Engineer: A histidine on a strand sits at the heart of this site. Our target is a fumarylacetoacetate hydrolase family protein: MKHYQHFVGGQVSDLPLGKVVCVGRNYAAHAKELNNPVPTEPVLFIKPSTALVKLDEPLVIPAHLGECHFEAEMSILIGQSLSNCTQDQASIAIAGIGLALDLTLRDLQQELKEKRLPWEKAKSFDGACPVSDFVPITQSTNLQNQQIVLRQNQKIKQNGNTADMLMPVLDLLSYISQFFTLMPGDIVLTGTPAGVGPLKIGDQLSLSLSESIHCITEVGSSAR

The starting design is a 64-residue minibinder: GEAERLARQKREVRRFFEENFESFLRTGRKSKVLVFPPGEAASGITEFFFEELAKFLERVKRAR

This is the structural model for those sequences.
Amino acid sequence: MKHYQHFVGGQVSDLPLGKVVCVGRNYAAHAKELNNPVPTEPVLFIKPSTALVKLDEPLVIPAHLGECHFEAEMSILIGQSLSNCTQDQASIAIAGIGLALDLTLRDLQQELKEKRLPWEKAKSFDGACPVSDFVPITQSTNLQNQQIVLRQNQKIKQNGNTADMLMPVLDLLSYISQFFTLMPGDIVLTGTPAGVGPLKIGDQLSLSLSESIHCITEVGSSAR
Amino acid sequence: GEAERLARQKREVRRFFEENFESFLRTGRKSKVLVFPPGEAASGITEFFFEELAKFLERVKRAR
């Protein structure tokens, strides 16, 4: 099978594969639905490039490891290095926007939280980051007015807007760059709105980012 | 105009589902991604996409 590659504007990108920097609790309604406090700072974690798969292909989940939950997010493809950056530098560095799923083994995550252990097994397993094609942005693109919709078996489960992000995209990129240099080809996931839930084998998913991106997929068996 | 753009994009949506039917039926795979550049999507195209998706999934279900 082919490895994941970045696609921008319908074309394979020359940008290399890098890390995925993720943010938790960046939507107040999502924090509340999981009985989490709304944080004063975003919660950051990383998925390695081996987690990347195409969102428009069948999703393979590790069903034997408990419930795997979907979390639909706007994704940002980084086109230029950012370290301790200003918002203007962050804006110029965005190569495209897209969709992603921040797949989470929820039961395992809870166990790791209770044991005060790192979350990588629950958040960063192979295939934990399905990503869509990216679309380039223009000066008319409003990063803080993008609608994120996920339907599971034709029922809307998530319907949010990036206007509701607690830390907006450019602030988030600047903040991340204080701790982790963002390199060309890195992806940033911007947080998920309310409505997350478990996947089941055979589920049909459709996702949209405003009118720009429409993805369909199924949750498939890992059988060969 | 707007009406012409919507009509063209509706044809793109129908073609997207037509081209993906056989592959999706067998494997759940798609050969193309449907993307509209920012600001170019016609008003109403997303609603049309989901109407066509519902028909597509019903067709797949009946064929399986």

Analyst: That histidine is target H214, whose backbone pairs with the binder's strand. All structures and binding effects here are computed, so they are plausible guesses rather than measurements. Each candidate is compared with the template, the best design so far.

Engineer: Binder V33, in a loop, rests against target D56 and D133. Is V33N expected to increase affinity?

Analyst: Yes, an increase is expected, and this becomes the template. N33 hydrogen-bonds to D133, so an amide probably suits these acidic surroundings better.

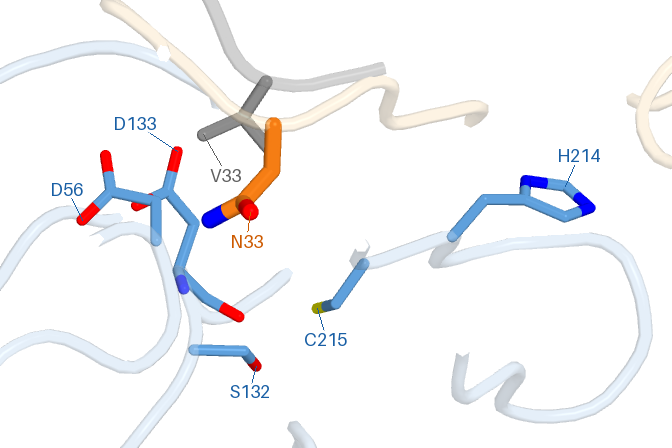
V33N near target D56 and D133, with the old side chain gray, the new one orange and target residues blue. Here and below, any dashes link polar atoms that lie close in one sampled model; only those that persist from model to model count as bonds in the text.

Engineer: L57, on the binder's second helix, touches target Q154 and Q204. Would swapping in L57Y improve our hit?

Analyst: No, a predicted setback. Tyrosine keeps both partners, but binder F50 loses target S208, perhaps through crowding.

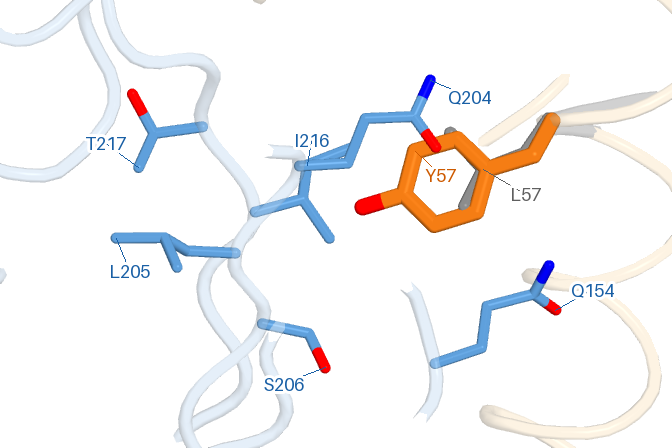
L57Y near target Q154 and Q204.

Engineer: I45, on the same helix, meets target E211. True or false: I45Y is predicted to boost affinity.

Analyst: False; modelled affinity goes down. Its pose is uncertain, so no contacts explain the drop.

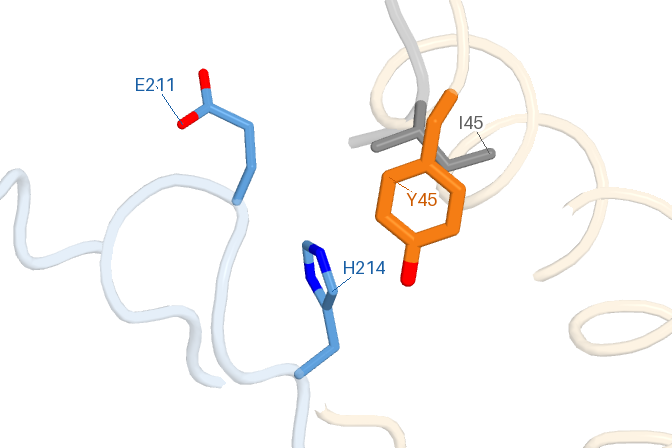
I45Y near target E211 and H214.

Engineer: Binder loop residue A42 grazes target E211. Is A42S expected to strengthen binding?

Analyst: No change is expected, so alanine stays. Serine also just grazes E211, and the small contact shifts elsewhere apparently balance out.

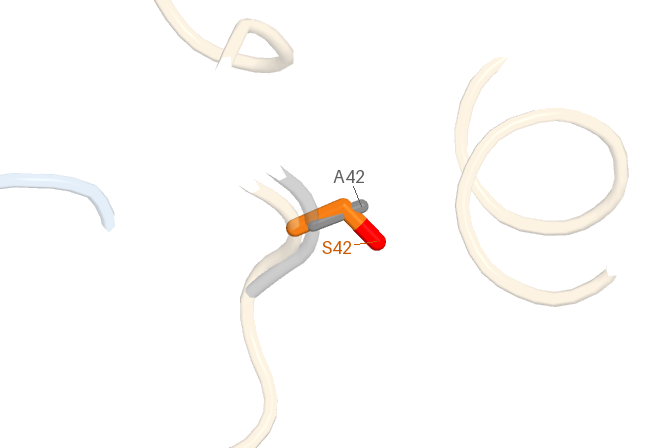
A42S, with no target residue near enough to draw.

Engineer: F49, on the binder's second helix, lies against target H214 and I216. Would F49S be an improvement?

Analyst: No, a large predicted setback. The candidate cannot be placed reliably, plausibly because small, polar serine leaves that surface uncovered.

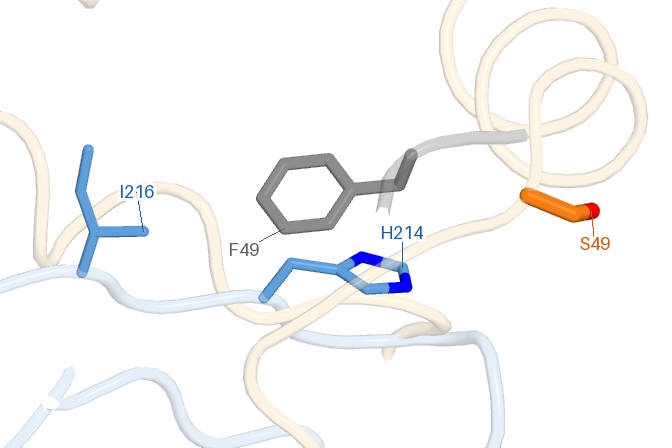
F49S laid onto the template's pose, near target H214 and I216.

Engineer: Binder loop residue K32 brushes target D56. True or false: K32R raises predicted affinity.

Analyst: False; it stays level in the prediction, and lysine remains. Arginine reaches target F7, but binder T46 and F50 lose packing, possibly cancelling any gain.

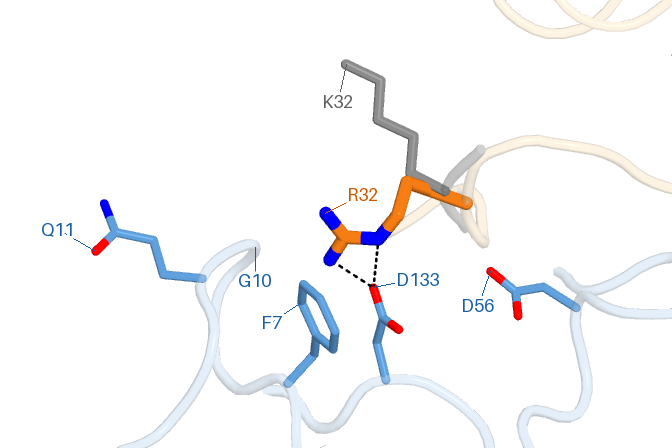
K32R near target F7 and D56.

Engineer: Binder P38, in the loop after the strand, sits on target V135. Is P38R expected to increase affinity?

Analyst: No, a decrease is expected. Arginine finds no lasting partner, though binder F36 gains target S212. Proline's compact, rigid ring probably helps seat the loop.

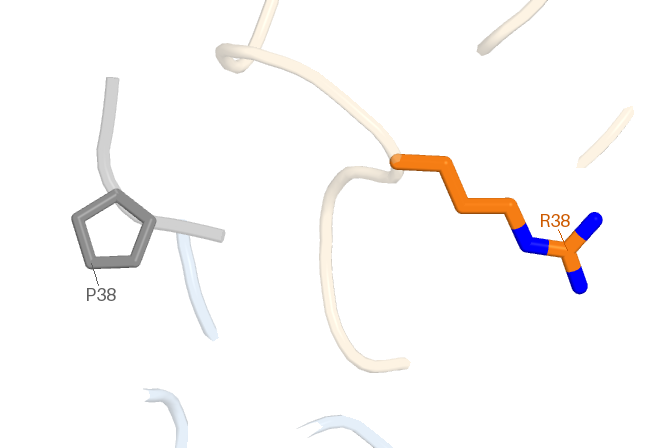
P38R, with the old binder laid onto the new pose.

Engineer: A54, on the binder's second helix, scarcely reaches target Q154. Would A54Y improve on the template?

Analyst: No, a setback is predicted. Tyrosine does settle against Q154, so the contacts leave this unexplained.

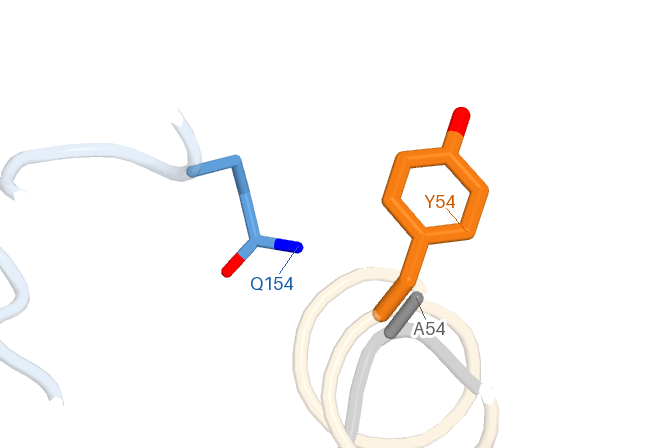
A54Y near target Q154.

Engineer: Binder loop residue G39 has no consistent target partner. True or false: G39E boosts computed affinity.

Analyst: True, computed affinity rises greatly, and the change joins the template. E39 meets target T138, binder P38 reaches target T141, and binder K30 and G44 gain hydrogen bonds to target D56 and E211, respectively. Replacing flexible glycine may steady the whole loop.

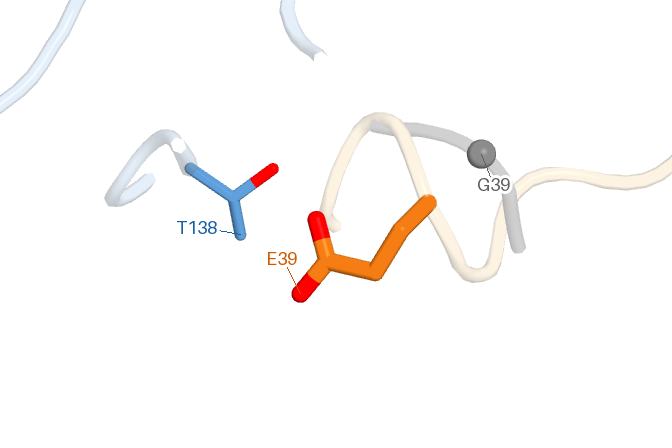
G39E near target T138.

Engineer: F50, on the binder's second helix, covers target R151, S206 and S208. Is F50V expected to tighten binding?

Analyst: No, it is expected to be about the same, so phenylalanine stays. Valine keeps only R151, suggesting that the serine contacts add little.

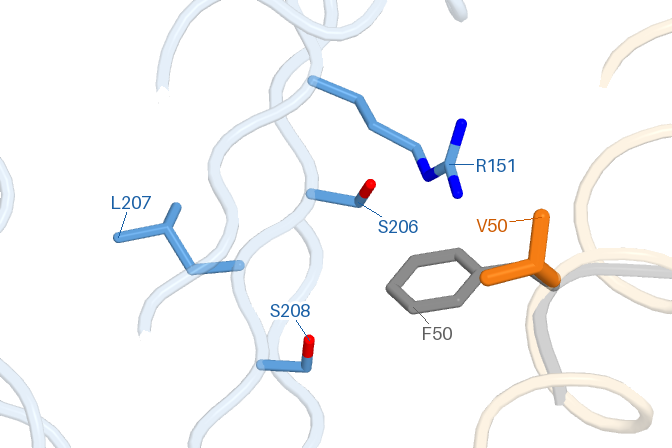
F50V near target R151, S206 and S208.

Engineer: L53, a turn further along, leans on target I216. Would switching to L53K improve our hit?

Analyst: No, a severe predicted setback, with no dependable pose. Burying a charge beside hydrophobic I216 is probably costly.

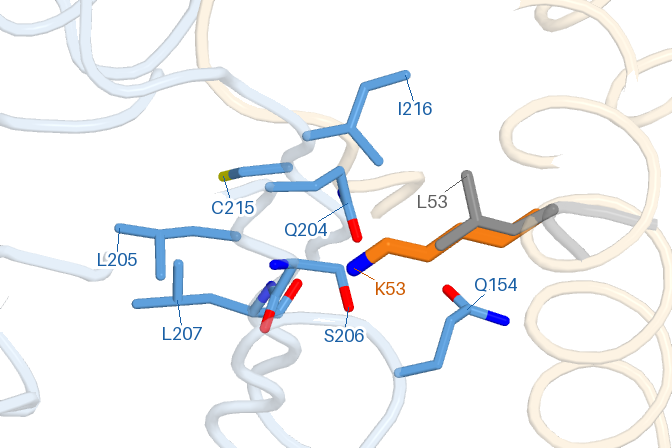
L53K laid onto the template's pose, near target S206 and I216.

Engineer: F17, on the binder's first helix, lightly touches target I216. True or false: F17L lifts predicted affinity.

Analyst: False; predicted affinity falls steeply. Leucine holds no target contact, binder F24 loses target E218, and binder K30 trades target D56 for a salt bridge with target E57. The ring may brace the binder's own fold.

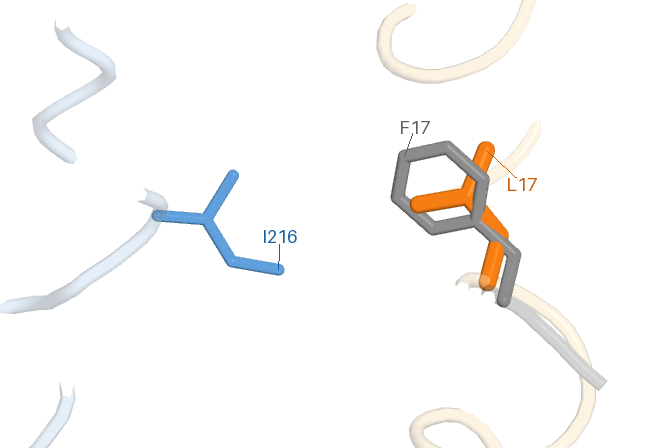
F17L near target I216.

Engineer: Binder P38 now contacts target V135 and T141. Is P38D expected to increase affinity?

Analyst: No, a large decrease is expected. Aspartate, like arginine, makes no stable contact. Both charges fare worse, which points to the loss of proline's shape.

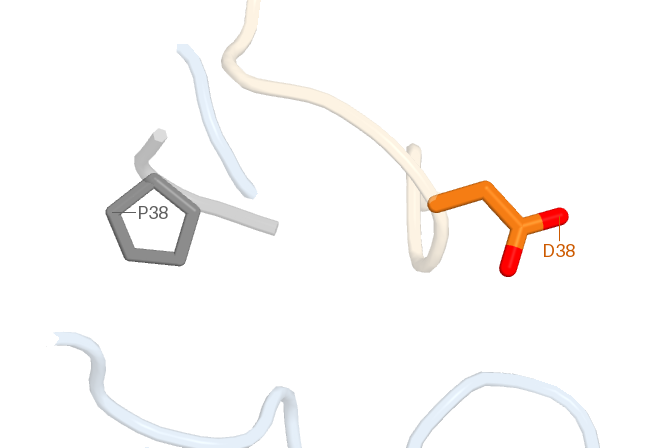
P38D, with the old binder laid onto the new pose.

Engineer: Binder N33 touches target D133, while binder F50 spans target R151, S206 and S208. Would N33V+F50Y improve the template?

Analyst: No, a large setback is predicted. V33 meets target D56 and D133, and Y50 keeps R151 and hydrogen-bonds to S208, but binder K30, V35 and P38 lose contacts. Undoing the helpful asparagine may contribute, although the two effects cannot be separated.

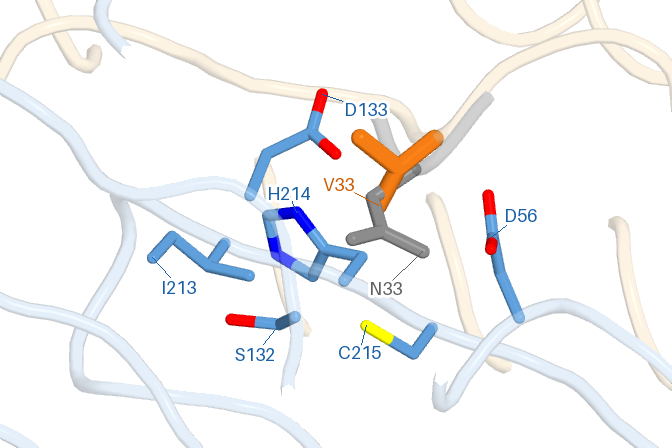
N33V near target D56, S132 and D133.

Engineer: In the binder's loops, K30 touches target D56 and I216 and hydrogen-bonds to their backbones, while P37 skims target V135, P136 and S212. True or false: K30V+P37Y boosts modelled affinity.

Analyst: True, modelled affinity goes up, and both changes carry forward. V30 still lies against D56 and I216, and Y37 rests on target G9 and P136. The ring's broader reach may help, but neither change is assessed alone.

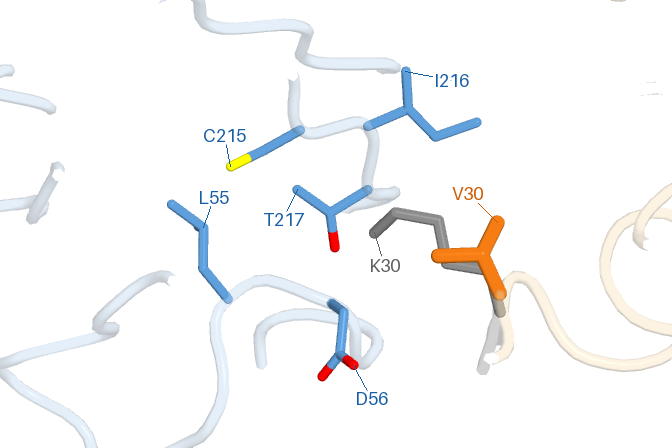
K30V near target D56 and I216.

Engineer: Binder N33 now nestles among target S132, D133 and C215, hydrogen-bonding to the D133 backbone. Is N33H expected to raise affinity?

Analyst: No change is expected, so asparagine remains. Histidine hydrogen-bonds to D133 and reaches target F7, but binder L34 loses its backbone pairing with target H214, perhaps an even trade.

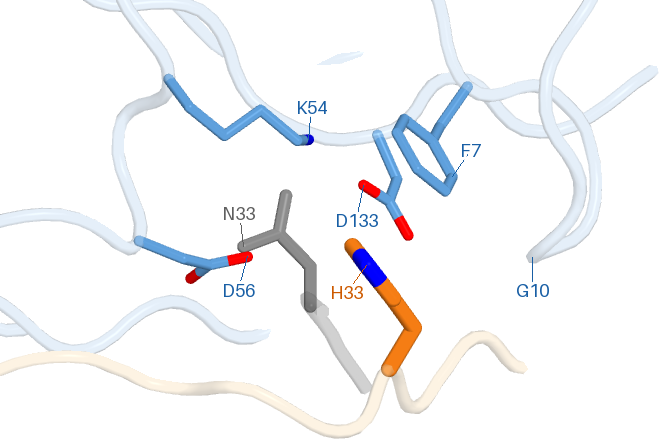
N33H near target F7 and D133, with the old binder laid onto the new pose.

Engineer: Binder L53 still presses on target I216. Would swapping in L53A improve our hit?

Analyst: Yes, a predicted improvement, and it becomes the template. Alanine only grazes target Q154, S206 and I216. Binder F16 gains I216 as binder F49 loses it, and binder F24 and Y37 gain target T217 and V135, respectively. A small, uncharged residue may let the helices settle in a way lysine cannot.

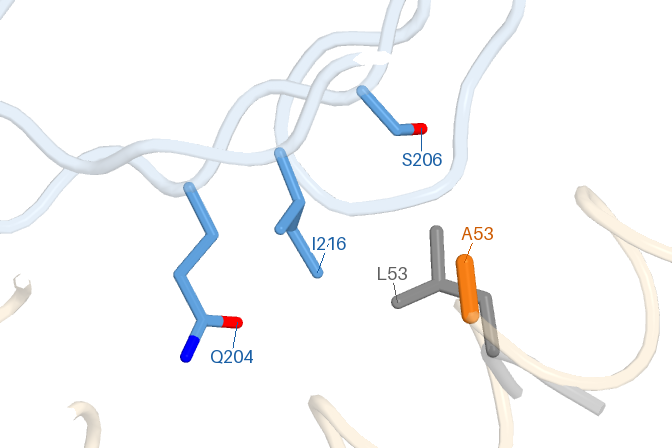
L53A near target Q204, S206 and I216.

Engineer: Binder F49 keeps its contact with target H214. True or false: F49L increases predicted affinity.

Analyst: False; predicted affinity drops sharply. Leucine still touches H214, but binder F16 loses target I216, and binder L34 and G44 lose backbone hydrogen bonds. Taken with the serine candidate, this suggests that the aromatic ring itself matters.

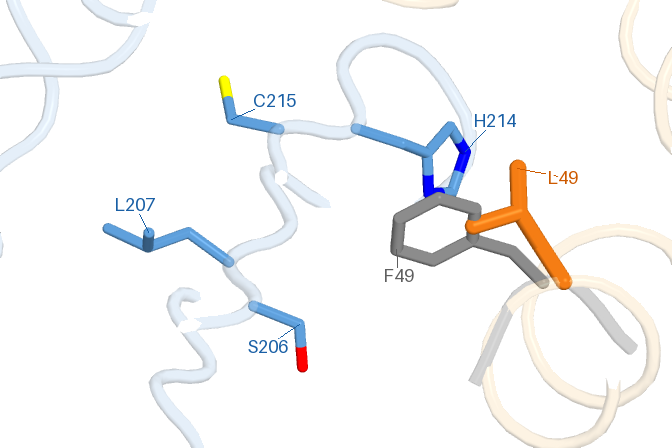
F49L near target H214 and C215.

Engineer: Which design ranks highest overall?

Analyst: The one carrying K30V+V33N+P37Y+G39E+L53A, predicted to bind far better than the start, with a confidently modelled interface: GEAERLARQKREVRRFFEENFESFLRTGRVSKNLVFYPEEAASGITEFFFEEAAKFLERVKRAR

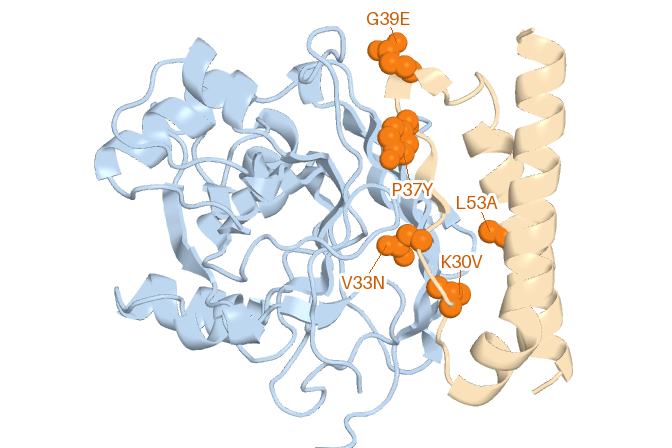
The final complex, with the target pale blue, the binder pale orange and side chains that differ from the start as orange spheres.

Engineer: What does this target want from a binder?

Analyst: The predictions favor a short strand, with binder L34 and F36 pairing backbone to backbone with target H214 and S212. Binder T46 hydrogen-bonds to H214, which also appears to need the aromatic cover of binder F49. Binder F16, F17, F24, F56 and L57 surround target I216 with hydrophobic side chains, while binder R29 and R64 form salt bridges with target E57 and E218.

In the binder's loops, they favor a hydrogen-bonding side chain at 33, proline at 38, glutamate at 39, and V30 together with Y37. On its second helix, 53 does best small and uncharged, and 50 tolerates valine. They disfavor charge at 38 or 53, removing the rings at 17 or 49, and tyrosine at 45, 54 or 57.